# Fitting a nanobody to a prolyl isomerase

A phenylalanine, surrounded by leucines and other aromatic side chains, marks the greasy heart of the binding site on this peptidyl-prolyl cis-trans isomerase. Our binder is a 125-residue nanobody. All structures and binding effects described here come from computer prediction, with none measured in the lab.

Target sequence: MTITENSAVSFHYRLTDDQGQEIDSSAGQDPLAYLHGAGNIIPGLEKALEGKSAGDQMIVEVSAEEGYGPVQAELIQEVPRSSFQGVESIEVGMQFEAQTGQGGAVPVTVTLVTDETVTVDGNHPLAGKDLNFDVTIADVREATAEELEHGHIHGPGGHNH

Starting nanobody: QVQLQESGGGLVQAGGSLRLSCTTSGFDISLYPLSWFRQAPGEEREFVGAIRTYPPRIDYADSVEGRFTISRDNAKNTFYLQMNSLKTEDTAVYYCARSKYVMVLVGTEESYNVWGQGTQVTVSS

This is the structural model for those sequences.
């Protein structure tokens, strides 16, 4: 069975940046499972897996545009240090919520701290990165009617979802 | 080995505050969605809030929105729940959980494969 629209697919991966540094892998864990054709994984990877079968192995190069997107400069903002009331120590790598104009909350990460200002970044941590995947297809089946109706495959564990 | 450990629970008066911590190891905390859940005696485990990575957002259950705040410190591998204006109905065991999938996109059902052992929060009237 080959991967097509409405396939339930599982795969193992090793994810590296363009310098070959490992970002993540599924080694020692269950394979990632997704519904093909539903936008459940990044576009560049989904395109590359089309037509593959269980047991296939490949290296997939994904541009930033087809991955997590480009860095959006408007999501990087310098704010006054006084905006962090009640935070005793502000350090690079801390993540806080910021309110949007629509009333939602988004995470922002501190990237620079000066005596007067703090720079925060609301971009995805992999935005702007070209990515390399070493993929092994573990299983391919037809999605169930329920999975197609809900737009995703069922996760393992069977807990309250 | 991936591990999560909650701390910071305890006894507090109604209207008070607590800060829970979830110390993590064995994975890059910035790449994974992380969630808080709670379970009161005789109840099912219920969602409290989550940091999601794609799209980046923070979600809360209606029952805690405006009172609870989620944050994390990526350099310390620690995920936090600040609980303010506590009510007796907030009494529960609180758990942190990690999403199974690094590549969690819109439309992917959240599933959790790593849980902490829980920390008890008791709110007295």
């Amino acid at each position: 069975m080959t991967i097509t629209e409405n396939s339930a697919v599982s795969f193992h991966y090793r994810l590296t940046d363009d310098q070959g540094q490992e970002i993540d892998s599924s080694a020692g864990q269950d394979p990632l499972a997704y519904l093909h054709g539903a936008g459940n994984i990044i576009p560049g990877l989904e395109k590359a897996l089309e037509g593959k079968s269980a047991g296939d192995q490949m290296i997939v190069e994904v541009s930033a545009e087809e991955g997590y997107g480009p860095v959006q400069a408007e999501l990087i903002q310098e704010v006054p240090r006084s905006s962090f009331q009640g935070v005793e120590s502000i350090e690079v790598g801390m993540q806080f919520e910021a309110q949007t104009g629509q009333g939602g909350a988004v995470p922002v990460t501190v990237t620079l701290v000066t005596d007067e200002t703090v720079t925060v970044d609301g971009n995805h941590p992999l935005a702007g990165k070209d990515l390399n995947f070493d993929v092994t297809i573990a299983d391919v089946r037809e999605a169930t009617a329920e999975e197609l109706e809900h737009g995703h495959i069922h996760g393992p564990g069977g807990h309250n979802h | 080995q991936v591990q999560l450990q909650e701390s910071g629970g305890g006894l507090v008066q109604a209207g008070g505050s607590l800060r829970l911590s979830c110390t993590t190891s064995g994975f890059d905390i910035s790449l994974y969605p992380l969630s808080w859940f709670r379970q009161a005696p005789g109840e099912e485990r219920e969602f409290v809030g989550a940091i999601r990575t794609y799209p980046p957002r923070i979600d809360y259950a209606d029952s805690v929105e405006g009172r609870f705040t989620i944050s994390r410190d990526n350099a310390k591998n620690t995920f936090y729940l600040q609980m303010n204006s506590l009510k007796t109905e907030d009494t529960a065991v609180y758990y942190c959980a990690r999403s199974k999938y690094v590549m969690v996109l819109v439309g992917t059902e959240e599933s959790y494969n790593v849980w902490g052992q829980g920390t008890q929060v008791t709110v007295s009237s």

Residues are numbered sequentially along each chain, without an antibody numbering scheme. At the start, the nanobody's CDR3 loop reaches that phenylalanine, target F133. CDR1 meets target D24, P125 and L126, while CDR2 and the framework lie along the target strands carrying E97 and P107. Each mutant is made from the working design, the best so far, and compared with it.

## 1. M103F

Q: What does M103F do in CDR3?

A: The modelled interface deteriorates sharply. The original methionine nestles among target F11, Y13, L32, L45 and F133, whereas the mutant cannot be placed reliably on the target. A flexible chain may fit this pocket where a rigid ring cannot. M103 stays.

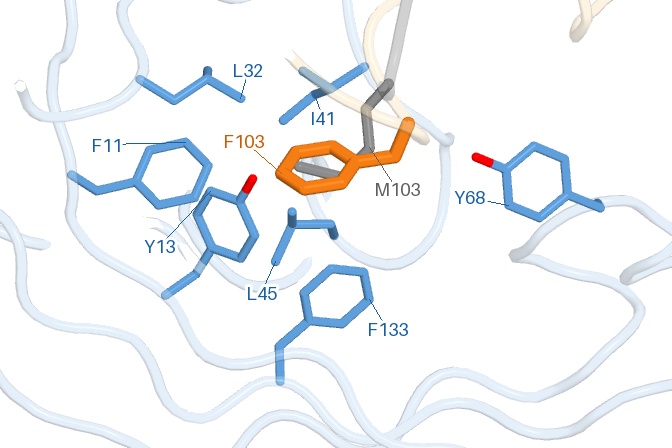
M103F by target F11, Y13, L32, L45 and F133, with the old side chain gray, the new one orange and target residues blue. The close-ups each come from a single predicted structure, whose polar contacts are dashed; a bond that most other predictions lack is treated as absent in the text.

## 2. L34M/V102I

Q: How does L34M/V102I, spanning CDR1 and CDR3, fare?

A: The pair is predicted to improve binding. Binder position 34 has no consistent target contact with either side chain, and position 102 rests against target D24 before and after. Isoleucine's extra carbon might fill space better, but the contacts do not show which swap matters. Both enter the working design.

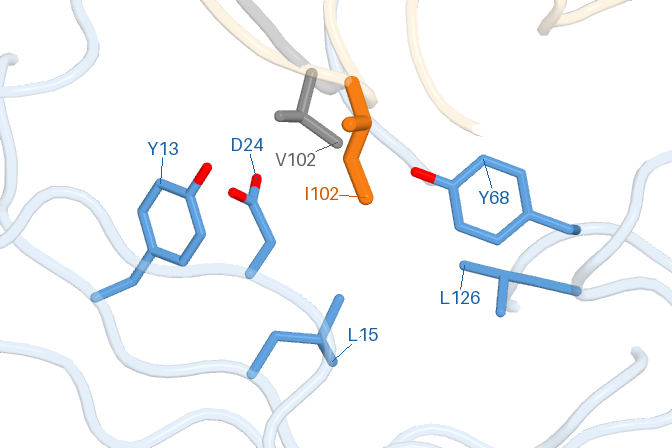
V102I beside target Y13, L15, D24, Y68 and L126.

## 3. I58W/V104Y

Q: What happens when I58W/V104Y puts aromatic rings in CDR2 and CDR3?

A: This is predicted to impair binding severely. Binder I58 lies against target E97, V106 and P107 and shares a backbone hydrogen bond with A105. Tryptophan adds contact with target F96 but loses that bond.

Binder V104 only grazes target N40, while tyrosine reaches L32 and bonds to the A33 backbone. Binder T108 also meets target H152. The lost backbone pairing may outweigh these gains, though either swap could be responsible. Neither is kept.

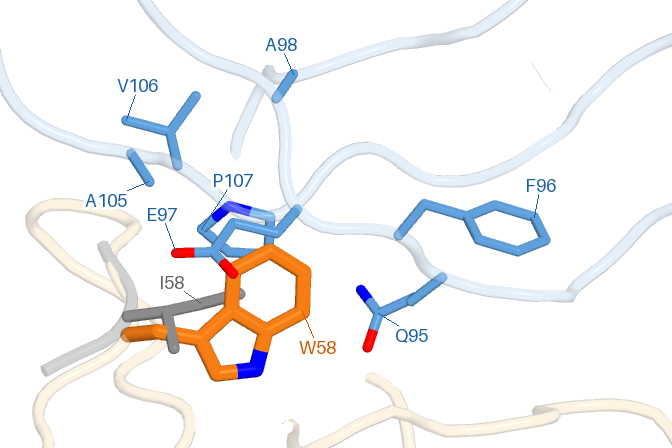
I58W with target F96, E97, A105, V106 and P107.

## 4. I58T/V104I

Q: What about smaller changes at the same positions, I58T/V104I?

A: Again the modelled interface deteriorates greatly. Threonine keeps the backbone bond to target A105 and adds a hydrogen bond to E97, but loses touch with V106. Binder I104 now contacts target L32, and other CDR3 residues pick up target N40, H152 and H154. Lost nonpolar contact is a plausible cost, although the paired swaps leave the cause open. Both are dropped.

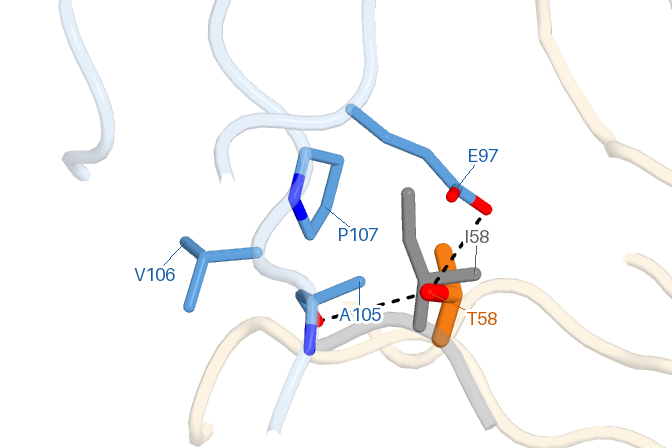
I58T next to target E97, A105, V106 and P107.

## 5. E110L

Q: Does removing a CDR3 charge with E110L matter?

A: Yes, it is predicted to impair binding. The glutamate only brushes target H159, and leucine finds no lasting partner. Binder L105 and E109 gain contacts with target G39 and H152, respectively, so the contacts do not explain the decline. The working design retains E110.

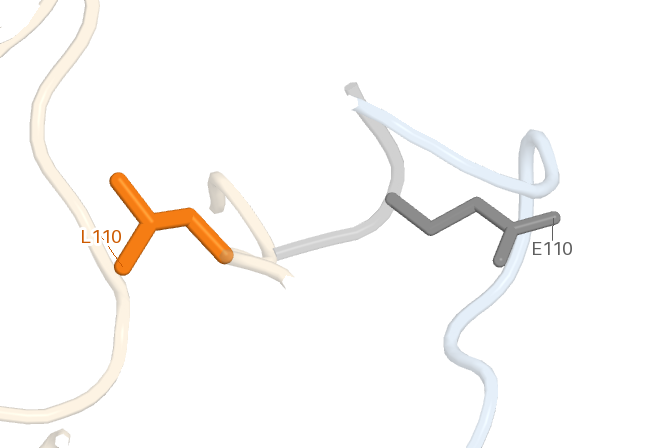
E110L, with the old binder laid onto the new pose and no target residue near enough to draw.

## 6. I58N

Q: How does the polar CDR2 swap I58N behave on its own?

A: It is predicted to impair binding strongly. Like threonine, asparagine hydrogen-bonds to target E97 and preserves the backbone bond with A105, yet gives up V106. This time the effect belongs to binder position 58 alone, suggesting that a polar bond cannot replace isoleucine's hydrophobic fit against this strand. I58 remains.

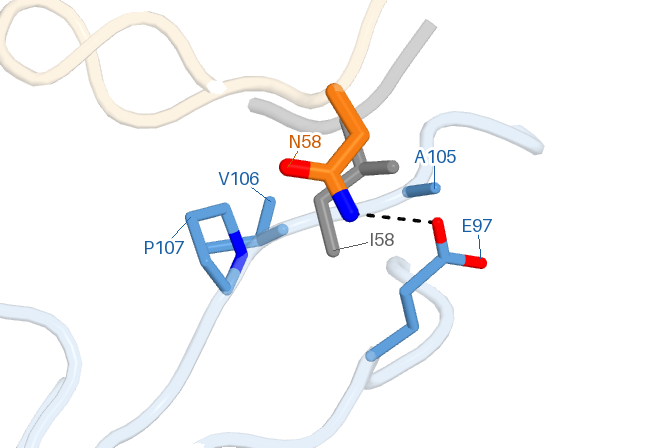
I58N alongside target E97, A105, V106 and P107.

## 7. P56H

Q: What follows from P56H in CDR2?

A: The modelled interface deteriorates. Histidine maintains proline's contacts with target P107 and H124 and adds hydrogen bonds to the backbones of G122 and H124. Nearby, binder T53 gains target H124, but binder Y54 loses target Y68. Proline's rigid ring may hold the loop in a useful shape, and it stays.

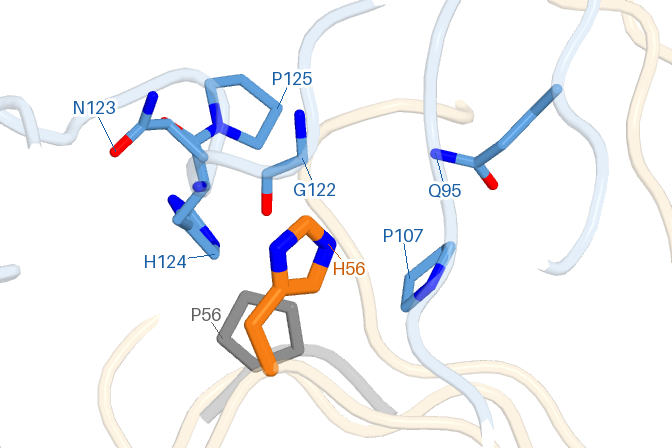
P56H near target P107, G122, H124 and P125.

## 8. I102L

Q: What does moving a side-chain branch with I102L do in CDR3?

A: The swap is predicted to impair binding. Leucine still leans on target D24, and its backbone gains a hydrogen bond to Y68. Binder L105 also pairs its backbone with target N40. These gains do not account for the result, which may reflect a preference for isoleucine's shape. I102 is retained.

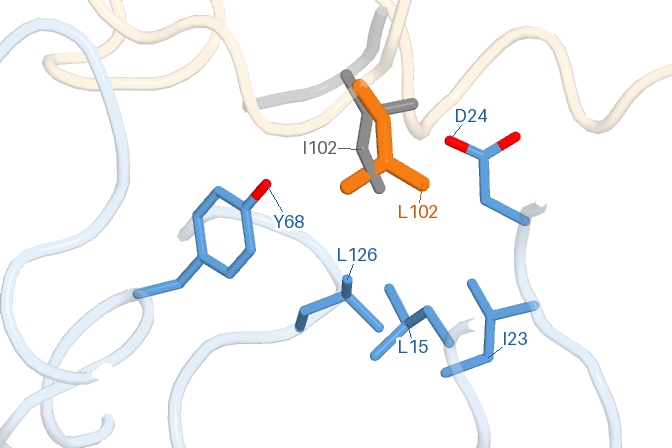
I102L among target L15, I23, D24, Y68 and L126.

## 9. I102H

Q: And a polar ring at that position, I102H?

A: Here too the modelled interface deteriorates. Histidine trades isoleucine's packing against target D24 for hydrogen bonds to D24 and Y13, and the nanobody shifts. Binder M103 and V104 find new contacts, but binder Y101 loses its hold on target Y13, D30 and L32. Satisfying the histidine seems to come at its neighbour's expense, and the mutant is set aside.

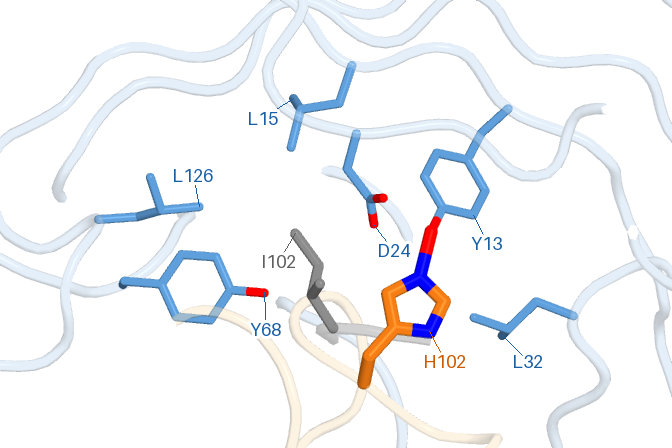
I102H with target Y13, D24, L32 and Y68.

## 10. Y101H

Q: How does histidine fare one position earlier, as Y101H?

A: The modelled interface improves. Like the tyrosine, histidine sits against target Y13, S26 and L32 and hydrogen-bonds to the D30 backbone. It also forms a hydrogen bond with target Y13. A compact ring with two nitrogens appears well suited to this partly polar spot, adding a bond while keeping the existing fit. Y101H joins the working design.

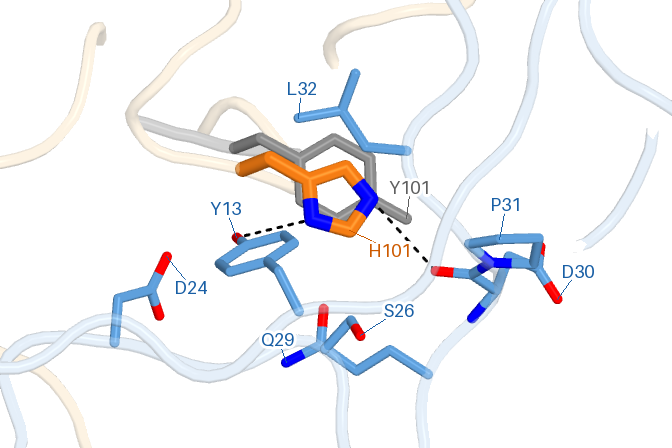
Y101H amid target Y13, S26, D30 and L32.

## 11. K100R

Q: What is the effect of K100R in CDR3?

A: Predicted binding is essentially unchanged. Lysine and arginine each form a salt bridge with target D30, so the positive charge probably matters more than the group carrying it. The working design keeps K100.

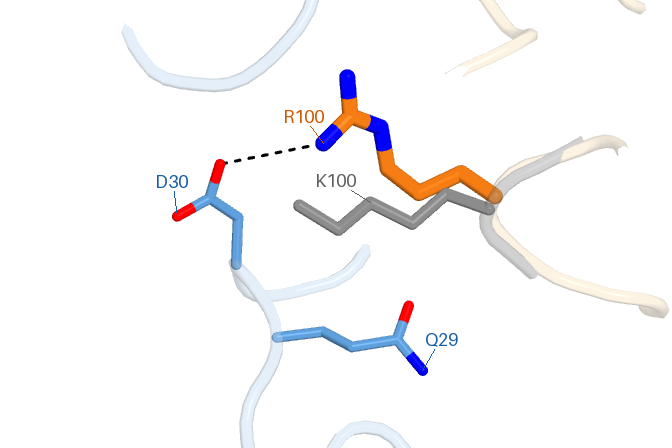
K100R beside target Q29 and D30.

## 12. Y32E

Q: What happens when Y32E brings an acid into CDR1?

A: It is predicted to impair binding drastically. Binder Y32 hydrogen-bonds to target D24, but with glutamate no dependable binding arrangement emerges. Repulsion between the two acids is a reasonable guess, as is the loss of the ring. The swap is discarded.

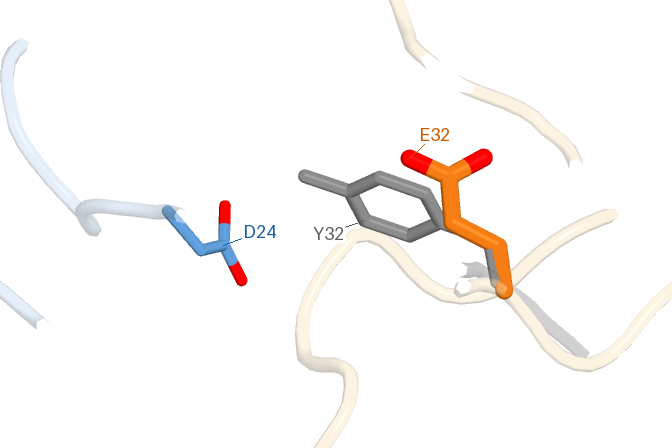
Binder swap Y32E with target D24.

## 13. Y32F

Q: What if Y32F removes only the hydroxyl?

A: The modelled interface holds about level. Phenylalanine cannot make tyrosine's hydrogen bond to target D24 and simply rests against that residue. The bond therefore looks dispensable, which points to charge or the missing ring as glutamate's problem. With no clear gain, binder Y32 stays.

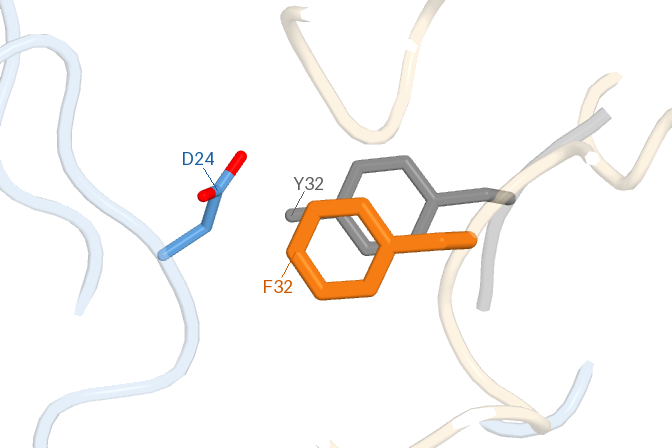
Binder swap Y32F next to target D24.

## 14. P56G/I58L

Q: How does CDR2 respond to P56G/I58L?

A: Together the swaps are predicted to impair binding. Leucine preserves isoleucine's contacts, including target V106 and the backbone bond with A105. Glycine merely skims target V106 and P107, where proline sat against P107. Elsewhere, binder N74 gains target Q95, and binder H101 loses its bond to target D30. A looser loop could be the cause, but the two swaps cannot be separated here. Neither carries forward.

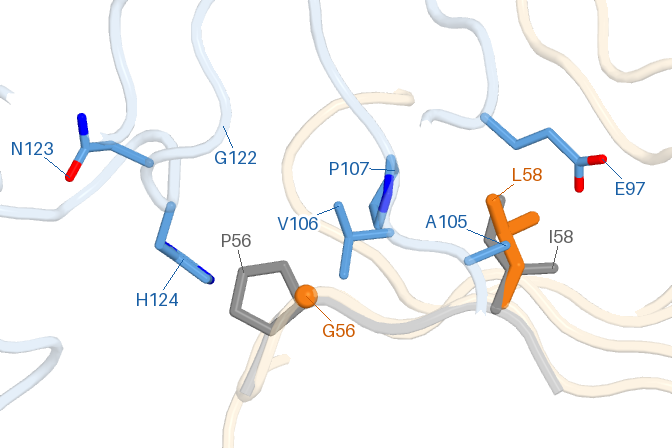
P56G and I58L with target E97, A105, V106, P107 and H124.

## 15. S30W

Q: What comes of a much larger CDR1 side chain, S30W?

A: The modelled interface deteriorates badly. Serine hardly reaches target P125, while tryptophan contacts both P125 and T109. The added contact does not explain the loss, though so large a ring may be awkward to accommodate. Binder S30 remains.

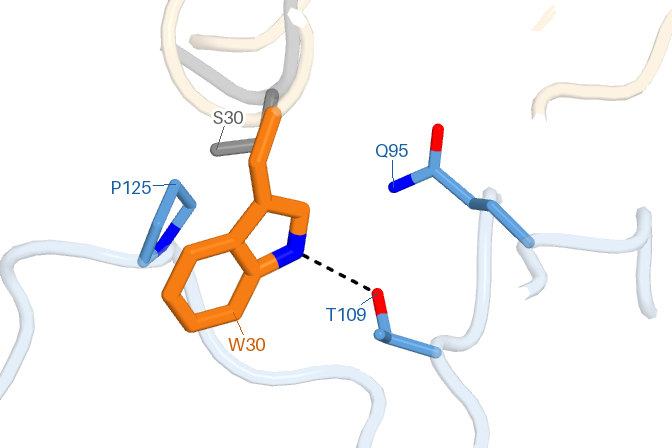
S30W near target Q95, T109 and P125.

## 16. R57S

Q: What does trimming a CDR2 side chain with R57S do?

A: It is predicted to improve binding. Arginine makes only glancing contact with target G104 through P107, and serine does much the same with A105 through P107. The contacts offer no clear reason, but a long, charged chain without a partner may be a burden beside this nonpolar stretch. R57S becomes part of the working design.

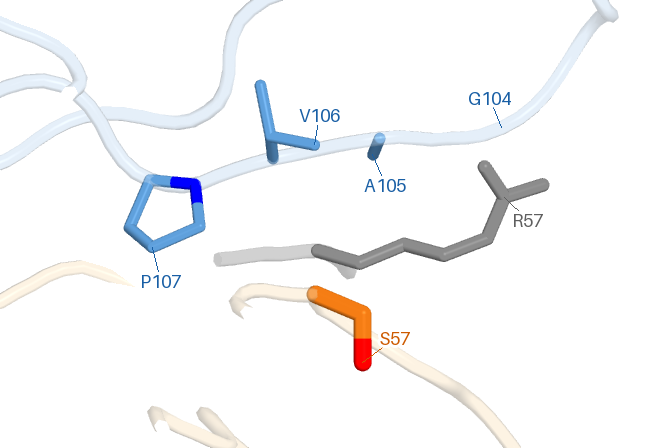
R57S alongside target G104, A105, V106 and P107.

## 17. H101Y/I102V

Q: What if H101Y/I102V restores two starting residues in CDR3?

A: The reversal is predicted to impair binding heavily. Tyrosine touches target S26 but lacks histidine's hydrogen bond to Y13. Valine keeps the contacts with target D24 and adds a backbone bond to Y68, while binder M103 and L105 gain target Y13 and G39. The result supports binder H101 and I102 as a pair without showing the share of each, and both stay.

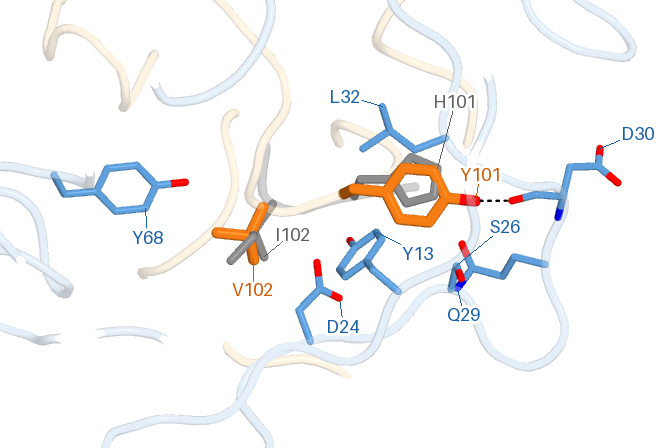
H101Y and I102V among target Y13, D24, S26, D30, L32 and Y68.

## 18. R98F

Q: How does R98F, at the base of CDR3, turn out?

A: The modelled interface deteriorates steeply. Arginine has only a faint contact with target Q29, and phenylalanine has no stable one. Binder I102 gains target Y68 and L126, and binder M103 gains Y13, but binder H101 loses its bond to the target D30 backbone. The arginine may help position the loop, although the contacts cannot establish that. R98 is kept.

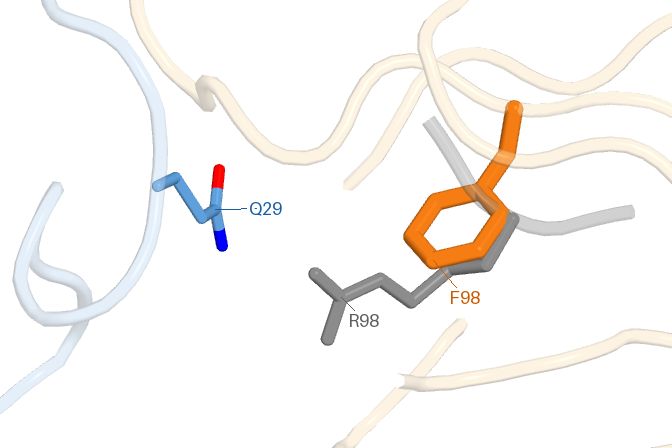
R98F with target Q29.

## The final design

The best design is mutant 16, which carries L34M/R57S/Y101H/V102I. Together these swaps are predicted to improve binding greatly over the start, and the interface is modelled with moderate confidence.

Final nanobody: QVQLQESGGGLVQAGGSLRLSCTTSGFDISLYPMSWFRQAPGEEREFVGAIRTYPPSIDYADSVEGRFTISRDNAKNTFYLQMNSLKTEDTAVYYCARSKHIMVLVGTEESYNVWGQGTQVTVSS

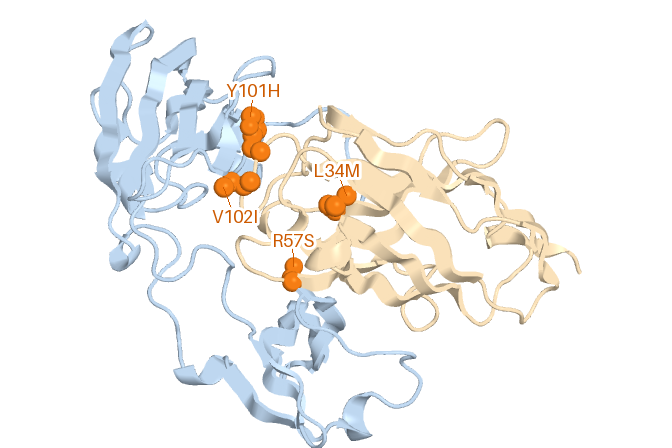
The whole final complex, with the target pale blue, the binder pale orange and the side chains that differ from the start as orange spheres.

## What this target wants

In CDR3, the predictions favor a flexible, hydrophobic methionine at 103, which ends up among target L32, I42, L45 and F133. Beside it they favor histidine at 101, bonding to target Y13 and the D30 backbone, and isoleucine at 102 against target D24. Either lysine or arginine at binder position 100 pairs with target D30. In CDR1, either tyrosine or phenylalanine at 32 suits target D24.

In CDR2, the models prefer proline at 56, serine over arginine at 57, and isoleucine at 58, which combines contact with target V106 and a backbone bond to A105. The binder framework extends this surface, with Y60 bonding to target E97, R72 to Q95 and N74 to G93, though no mutant tests those positions.

The predictions argue against a bulky ring at binder position 30 or 103, an acid at 32, a polar side chain at 58, and hydrophobic replacements for R98 or E110. Several mutants gain hydrogen bonds and still lose predicted binding, so a new contact looks most promising when the existing fit around it survives.